# Substitutions in a minibinder against a GatB/YqeY domain-containing protein

The site on this GatB/YqeY domain-containing protein from Campylobacterota posed a problem of mixed chemistry. Its largely helical surface placed flexible, nonpolar methionines among lysines and carboxylates, so a binder had to cover hydrophobic groups while leaving charged ones paired or solvated. All structures and binding outcomes described here were predicted computationally, and none was measured.

Target sequence: MTITELKKMMIKAKKEDKTKANALMMLVDTAQKLAKEKNEEVTEKHIIEAAKKLAKMAKESIEAGMEEAKKELAIYEEFLPKMLNEEETKKVIEEIINEIGGKNIGEIMKRLKQRGDVDLGLANKIIKSI

Starting 66-residue minibinder: SRRQRERDERIVRRTDAEIDRAYEKYRGNGPADYFQEARQRILAKSGAPAAVQVLREHMNRILDEQ

Co-folded model of the target and the binder:
Amino acid sequence: MTITELKKMMIKAKKEDKTKANALMMLVDTAQKLAKEKNEEVTEKHIIEAAKKLAKMAKESIEAGMEEAKKELAIYEEFLPKMLNEEETKKVIEEIINEIGGKNIGEIMKRLKQRGDVDLGLANKIIKSI
Amino acid sequence: SRRQRERDERIVRRTDAEIDRAYEKYRGNGPADYFQEARQRILAKSGAPAAVQVLREHMNRILDEQ
Repeated sequence: MTITELKKMMIKAKKEDKTKANALMMLVDTAQKLAKEKNEEVTEKHIIEAAKKLAKMAKESIEAGMEEAKKELAIYEEFLPKMLNEEETKKVIEEIINEIGGKNIGEIMKRLKQRGDVDLGLANKIIKSI
Repeated sequence: SRRQRERDERIVRRTDAEIDRAYEKYRGNGPADYFQEARQRILAKSGAPAAVQVLREHMNRILDEQ
């Protein structure tokens, strides 16, 4: 997902769903600011980071009683990395074991954490079972 | 009822004031900063439906300017 594609989605949403368009406007603006703070061009990593931040804020608003934030949360969750399921997680773990030539749990967990799309609790259970 | 309309009108005026204050604090920034500040101020006090509606209307105006 590029920032240009995200802006196109926002413009399309203006015609169909102003709540979605507003959420995407916030996502674009937040991603741009995160990139600017690091003196970087906007990339997918900034969009994901922005989506995580905005999703957290939406959850806090829901807890405070703002029902509209539920729709915002659902929109932002679409931009978060899809977490690997158990089968996919096991495959990645086996690939890492093959790369490092062994079952070093510390090194495996470090590489899984660097990916960002792995449930580390699930991964720990899988490592112990194989 | 007259009491309910008076409450709603008071909420609308207060919400507009909070958004103006957030705009002044975050002048020159993008919409995310001042909207989040205004949202936090409104939710800290009540989160009333009338206040949420005013906020939505402000966001729609900014969106149309993009």

Substitutions always refer to the binder, and the starting design served as the first running best.

## 1. P31→I + I62→A

The P31→I + I62→A variant was predicted to be a weaker binder than the running best. Binder P31 in helix 2 had rested against target M25 and D29, and binder I62 in helix 3 against the same methionine. Poorer coverage of that methionine was one possible cause, but the variant could not be placed reliably.

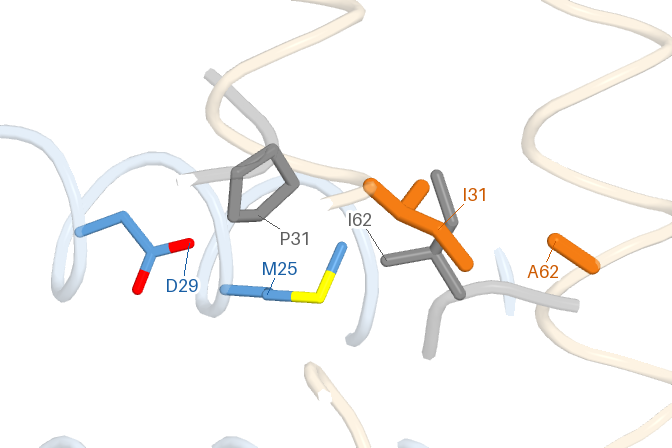
P31→I + I62→A near target M25 and D29, with old side chains in gray, new ones in orange and target residues in blue. In every panel, a dashed line is a polar contact in that particular model; some don't hold up in repeat predictions, and the text doesn't count them.

## 2. L43→I + D64→P

With L43→I + D64→P, the binder's predicted hold loosened. Binder L43 in helix 2 had contacted target S61 and M66, while binder D64 had formed a salt bridge with target K18. No dependable pose emerged, although proline could have both removed the charge pair and distorted helix 3.

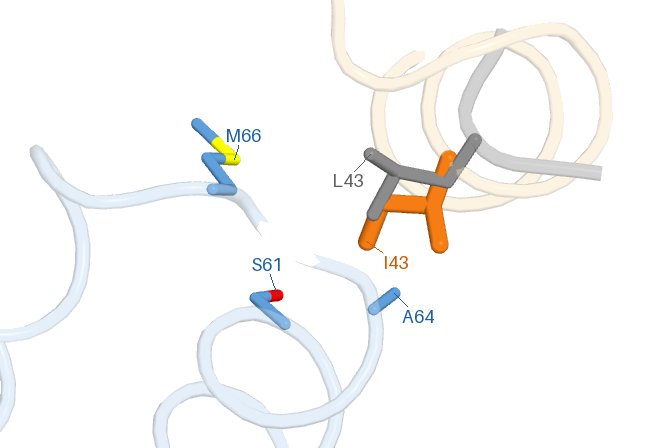
L43→I beside target S61, A64 and M66.

## 3. R39→V + L63→M

Carrying R39→V + L63→M, the design was expected to bind more loosely. Binder R39 in helix 2 had hydrogen-bonded to target S61, touched target M66 and paired with target E72. Binder L63 in helix 3 had lain among target M10, K14, A21 and M25. Valine could not supply arginine's polar interactions, but the new arrangement was uncertain and neither substitution was isolated.

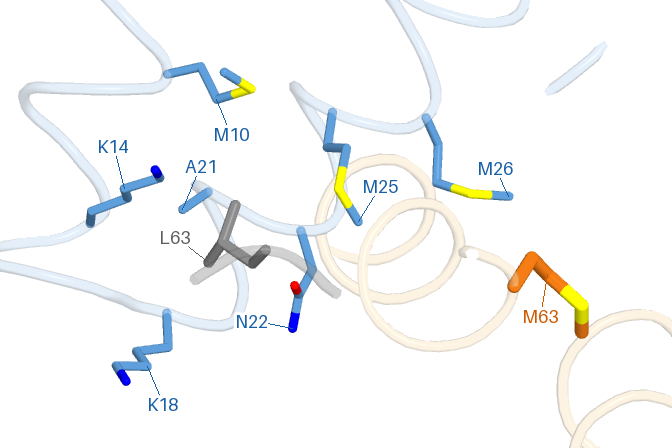
L63→M, laid onto the earlier pose, near target M10, K14, A21 and M25.

## 4. L43→Q + Q66→F

Set against the running best, L43→Q + Q66→F was a stronger predicted binder, and both substitutions were carried forward. Binder Q43 kept the leucine's partners, adding a hydrogen bond to target S61 and contact with target A64. At the C terminus, binder Q66 had touched only target M25, whereas F66 spread across target M10, M25, V28 and D29. The ring plausibly buried more nonpolar surface, though either substitution could have contributed.

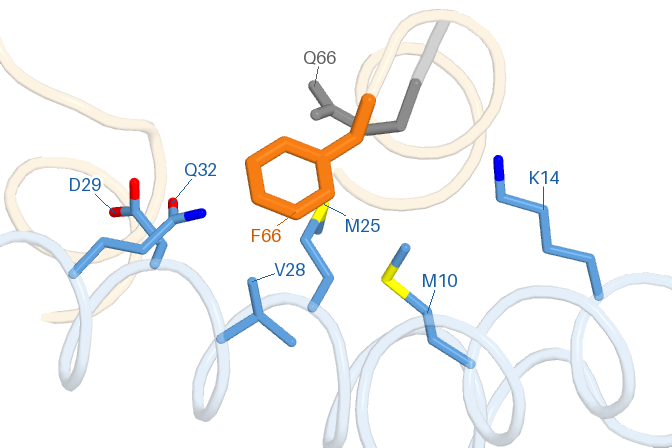
Q66→F beside target M10, M25, V28 and D29.

## 5. L63→F + F66→Q

With L63→F + F66→Q, the modelled hold loosened sharply. Binder L63 had fitted against target K14, A21 and M25, next to the patch covered by binder F66. Crowding at position 63 and loss of the terminal ring were both possible causes, with no trustworthy pose to distinguish them.

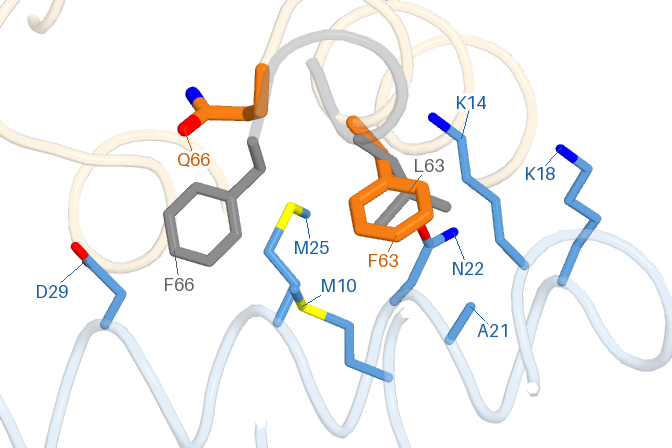
L63→F + F66→Q near target M10, K14, A21 and M25.

## 6. Q43→L + S46→G

For Q43→L + S46→G, binding was computed to be tighter, and the variant became the running best. The restored binder L43 gave up the hydrogen bond to target S61 but still lay against target S61, A64 and M66. Binder loop residue S46 had grazed target A64, and glycine made no persistent contact. Leucine may have suited this largely nonpolar patch better, or glycine may have relaxed the loop.

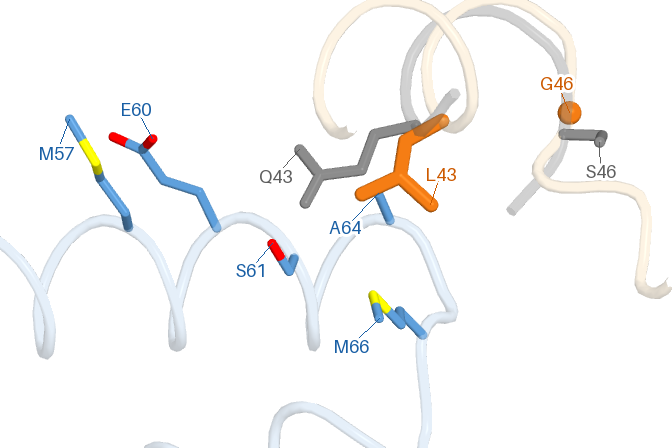
Q43→L + S46→G near target S61, A64 and M66.

## 7. R39→Q + F66→M

The R39→Q + F66→M variant was predicted to be a far weaker binder than the running best. Binder position 39 lost its contact with target M66 and its salt bridge to target E72, while binder position 66 left the patch around target M25 for target K33. The pose shifted, bringing binder I19 and D20 against target K7, which suggested that one or both replaced residues had helped fix the orientation.

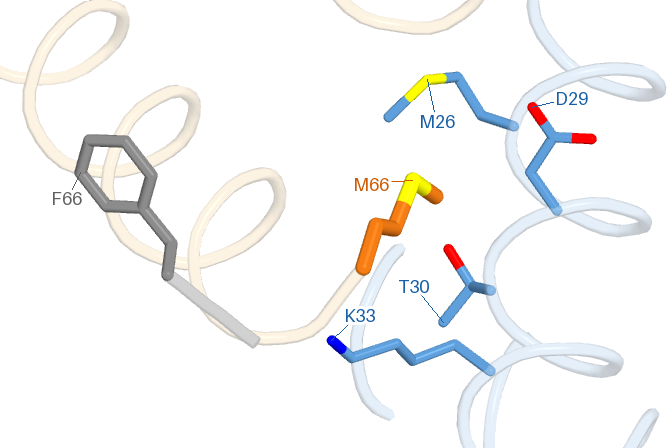
F66→M, with the old binder laid onto the new pose, near target M26, D29, T30 and K33.

## 8. R39→N + V52→K

With R39→N + V52→K, the computed hold weakened. Binder N39 hydrogen-bonded to target S61 but lacked the arginine's contacts with target M66 and E72. In helix 3, binder V52 had only skimmed target M66 and E68; lysine packed against the first and paired with the second. These gains apparently did not offset the losses, which included contact between binder L43 and target A64.

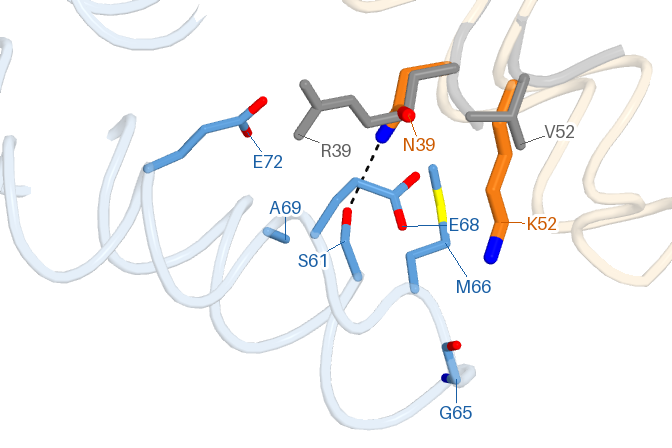
R39→N + V52→K near target S61, M66, E68 and E72.

## 9. A32→S + F66→A

Bearing A32→S + F66→A, the design was expected to bind much more loosely. Binder A32 in helix 2 had sat against target M26 and D29, with a backbone hydrogen bond to the latter. Serine preserved these contacts and added hydrogen bonds to target D29 and K33. Binder A66, however, lost the ring's contacts and scarcely reached target K14. Reduced nonpolar burial was a likely cause, although a cost from serine could not be excluded.

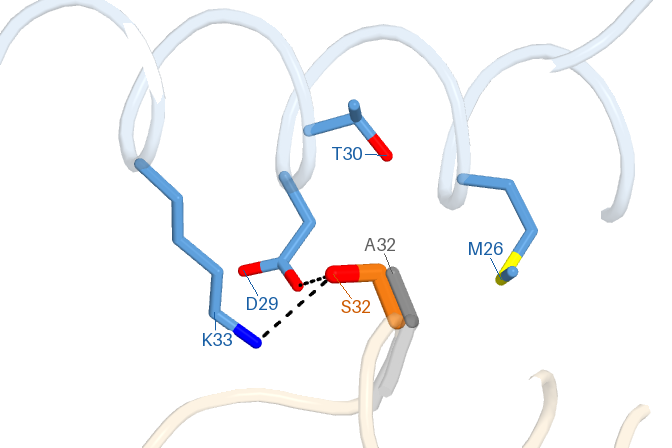
A32→S beside target M26, D29, T30 and K33.

## 10. Q36→Y + I62→Y

Compared with the running best, Q36→Y + I62→Y was a weaker predicted binder. Binder Q36 in helix 2 had touched target M26 and M57, but tyrosine found no lasting partner. Binder position 62 traded target M25 for target M26, K33 and a hydrogen bond to D29. The binder adopted a different pose, perhaps because the original could not accommodate the added bulk.

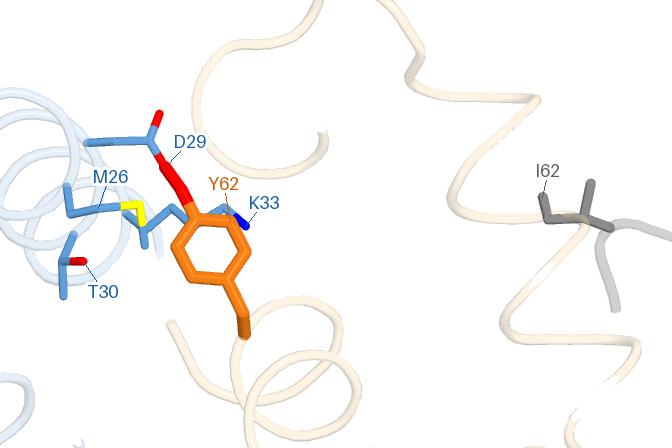
I62→Y, with the old binder laid onto the new pose, near target M26, D29 and K33.

## 11. R56→V + L63→K

With R56→V + L63→K, the predicted hold slackened greatly. Valine removed the charge through which binder R56 in helix 3 had paired with target E68, and lysine introduced one where leucine had met target K14, A21 and M25. A lost salt bridge and repulsion from target K14 were reasonable explanations, but the variant's placement remained unresolved.

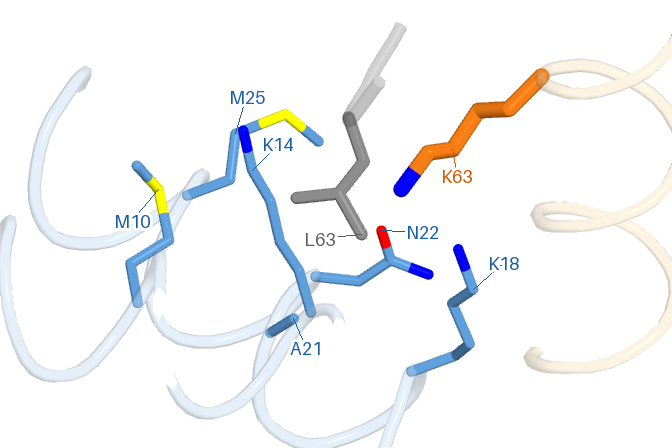
L63→K, laid onto the earlier pose, near target K14, A21 and M25.

## 12. G30→P

For G30→P, binding was computed to be far looser. Binder G30, in the loop before helix 2, had only brushed target D29 and K33, and the variant gave no reliable pose, so contacts did not explain the loss. The turn may have required a backbone conformation unavailable to proline.

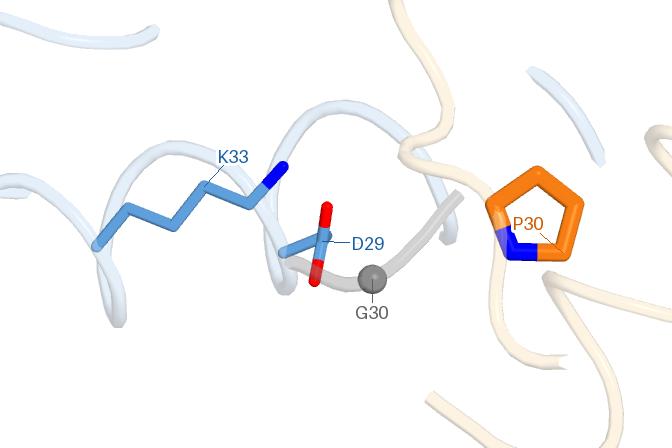
G30→P, laid onto the earlier pose, near target D29 and K33.

## 13. L63→M + F66→M

The L63→M + F66→M variant was modelled as a much weaker binder than the running best. Binder L63 and F66 had jointly covered the surface around target M25, and no convincing complex was obtained without them. Because both replacements were nonpolar, shape or rigidity appeared to matter at one or both positions.

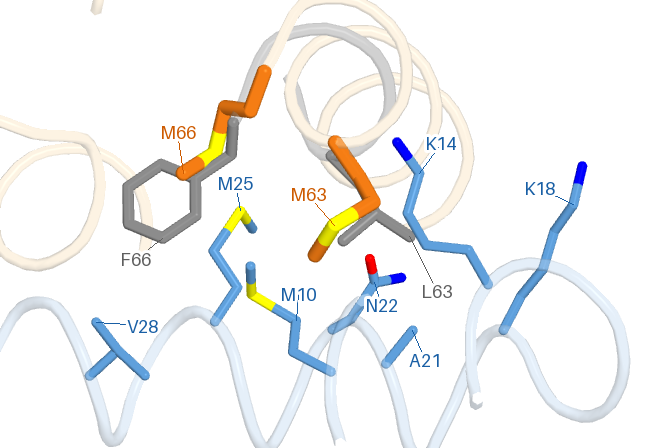
L63→M + F66→M near target M10, K14, A21, M25 and V28.

## 14. N29→Q + M59→T

With N29→Q + M59→T, the predicted hold was essentially unchanged, and the running best was retained. Binder loop residue N29 had made a backbone hydrogen bond with target K33, and binder M59 in helix 3 had leaned on target N22 and M26. Both replacements made only marginal contact, suggesting that the original interactions contributed little.

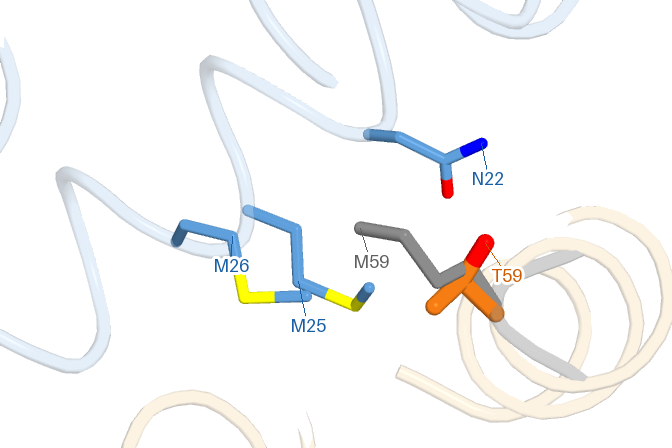
M59→T beside target N22, M25 and M26.

## 15. A32→I

Carrying A32→I, the design was expected to bind far more loosely. Isoleucine still touched target M26 and D29, but the backbone hydrogen bond to target D29 disappeared. The larger, β-branched side chain probably prevented helix 2 from approaching as closely.

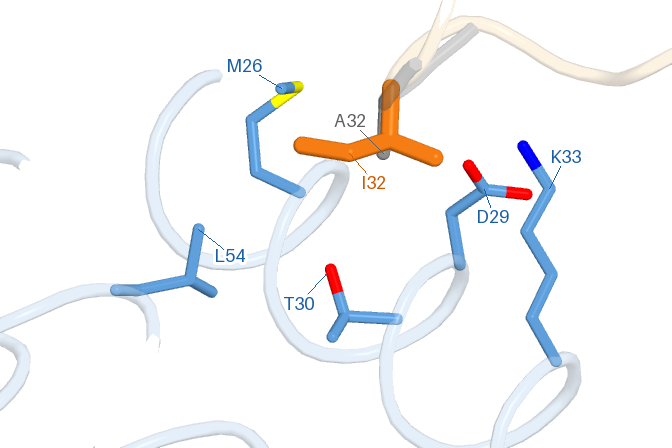
A32→I near target M26, D29, T30 and L54.

## 16. G47→V

Set against the running best, the G47→V variant was a stronger predicted binder and was carried forward. Binder G47, in the loop after helix 2, had made no persistent contact, whereas valine lay against target A64, G65 and M66. Binder R39 also gained contact with target M57. The compact nonpolar side chain appeared to extend the patch beside binder L43.

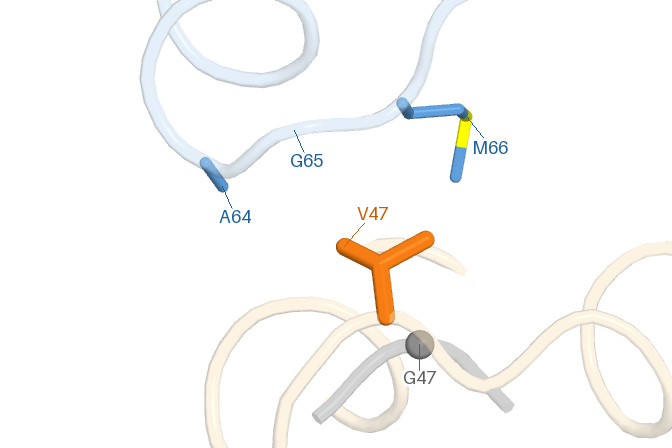
G47→V beside target A64, G65 and M66.

## 17. A32→N

With A32→N, the modelled hold loosened. Asparagine kept alanine's contacts with target M26 and D29 and added a hydrogen bond to target T30. However, binder D33 no longer packed against target K33, nor binder F35 against target M25. The larger polar group seemingly gained its bond at the expense of its neighbours' fit.

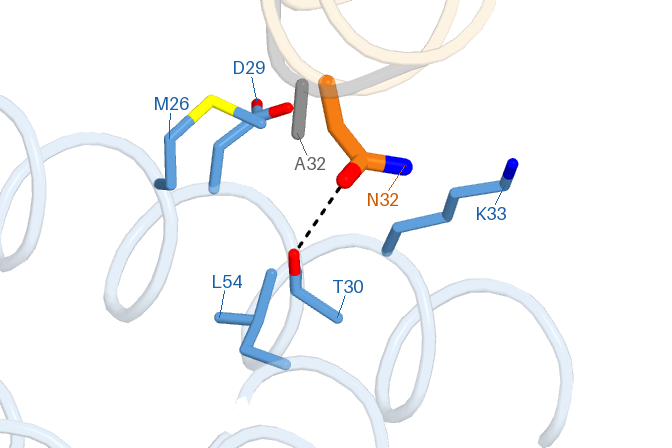
A32→N near target M26, D29, T30 and K33.

## Final design and preferences of the site

The best design came from round 16. It differed from the start by S46→G + G47→V + Q66→F and was predicted to bind far better, with a confidently modelled interface.

Final sequence: SRRQRERDERIVRRTDAEIDRAYEKYRGNGPADYFQEARQRILAKGVAPAAVQVLREHMNRILDEF

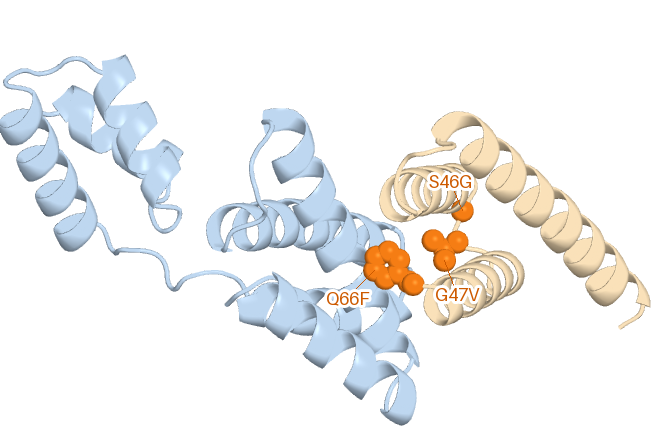
The final complex, with the target in pale blue, the binder in pale orange and side chains that differ from the start as orange spheres.

The predictions favored well-fitted nonpolar side chains over two patches: binder L63 and F66 around target M25, and binder L43 and V47 around target A64 and M66. Of these, only V47 was tested alone. They also favored a small residue at binder position 32, where alanine sat close to target M26 and D29, and glycine over proline at position 30.

The favored design kept salt bridges from binder D33, R39, R56 and D64 to target K33, E72, E68 and K18, respectively. Every variant that replaced binder R39, L63 or F66 fared worse, although each carried a second substitution, whereas binder N29 and M59 tolerated a joint change. The predictions thus argued against enlarging position 32, shortening R39, or exchanging the C-terminal leucine and phenylalanine for more flexible, polar or smaller residues, even when a variant gained hydrogen bonds elsewhere.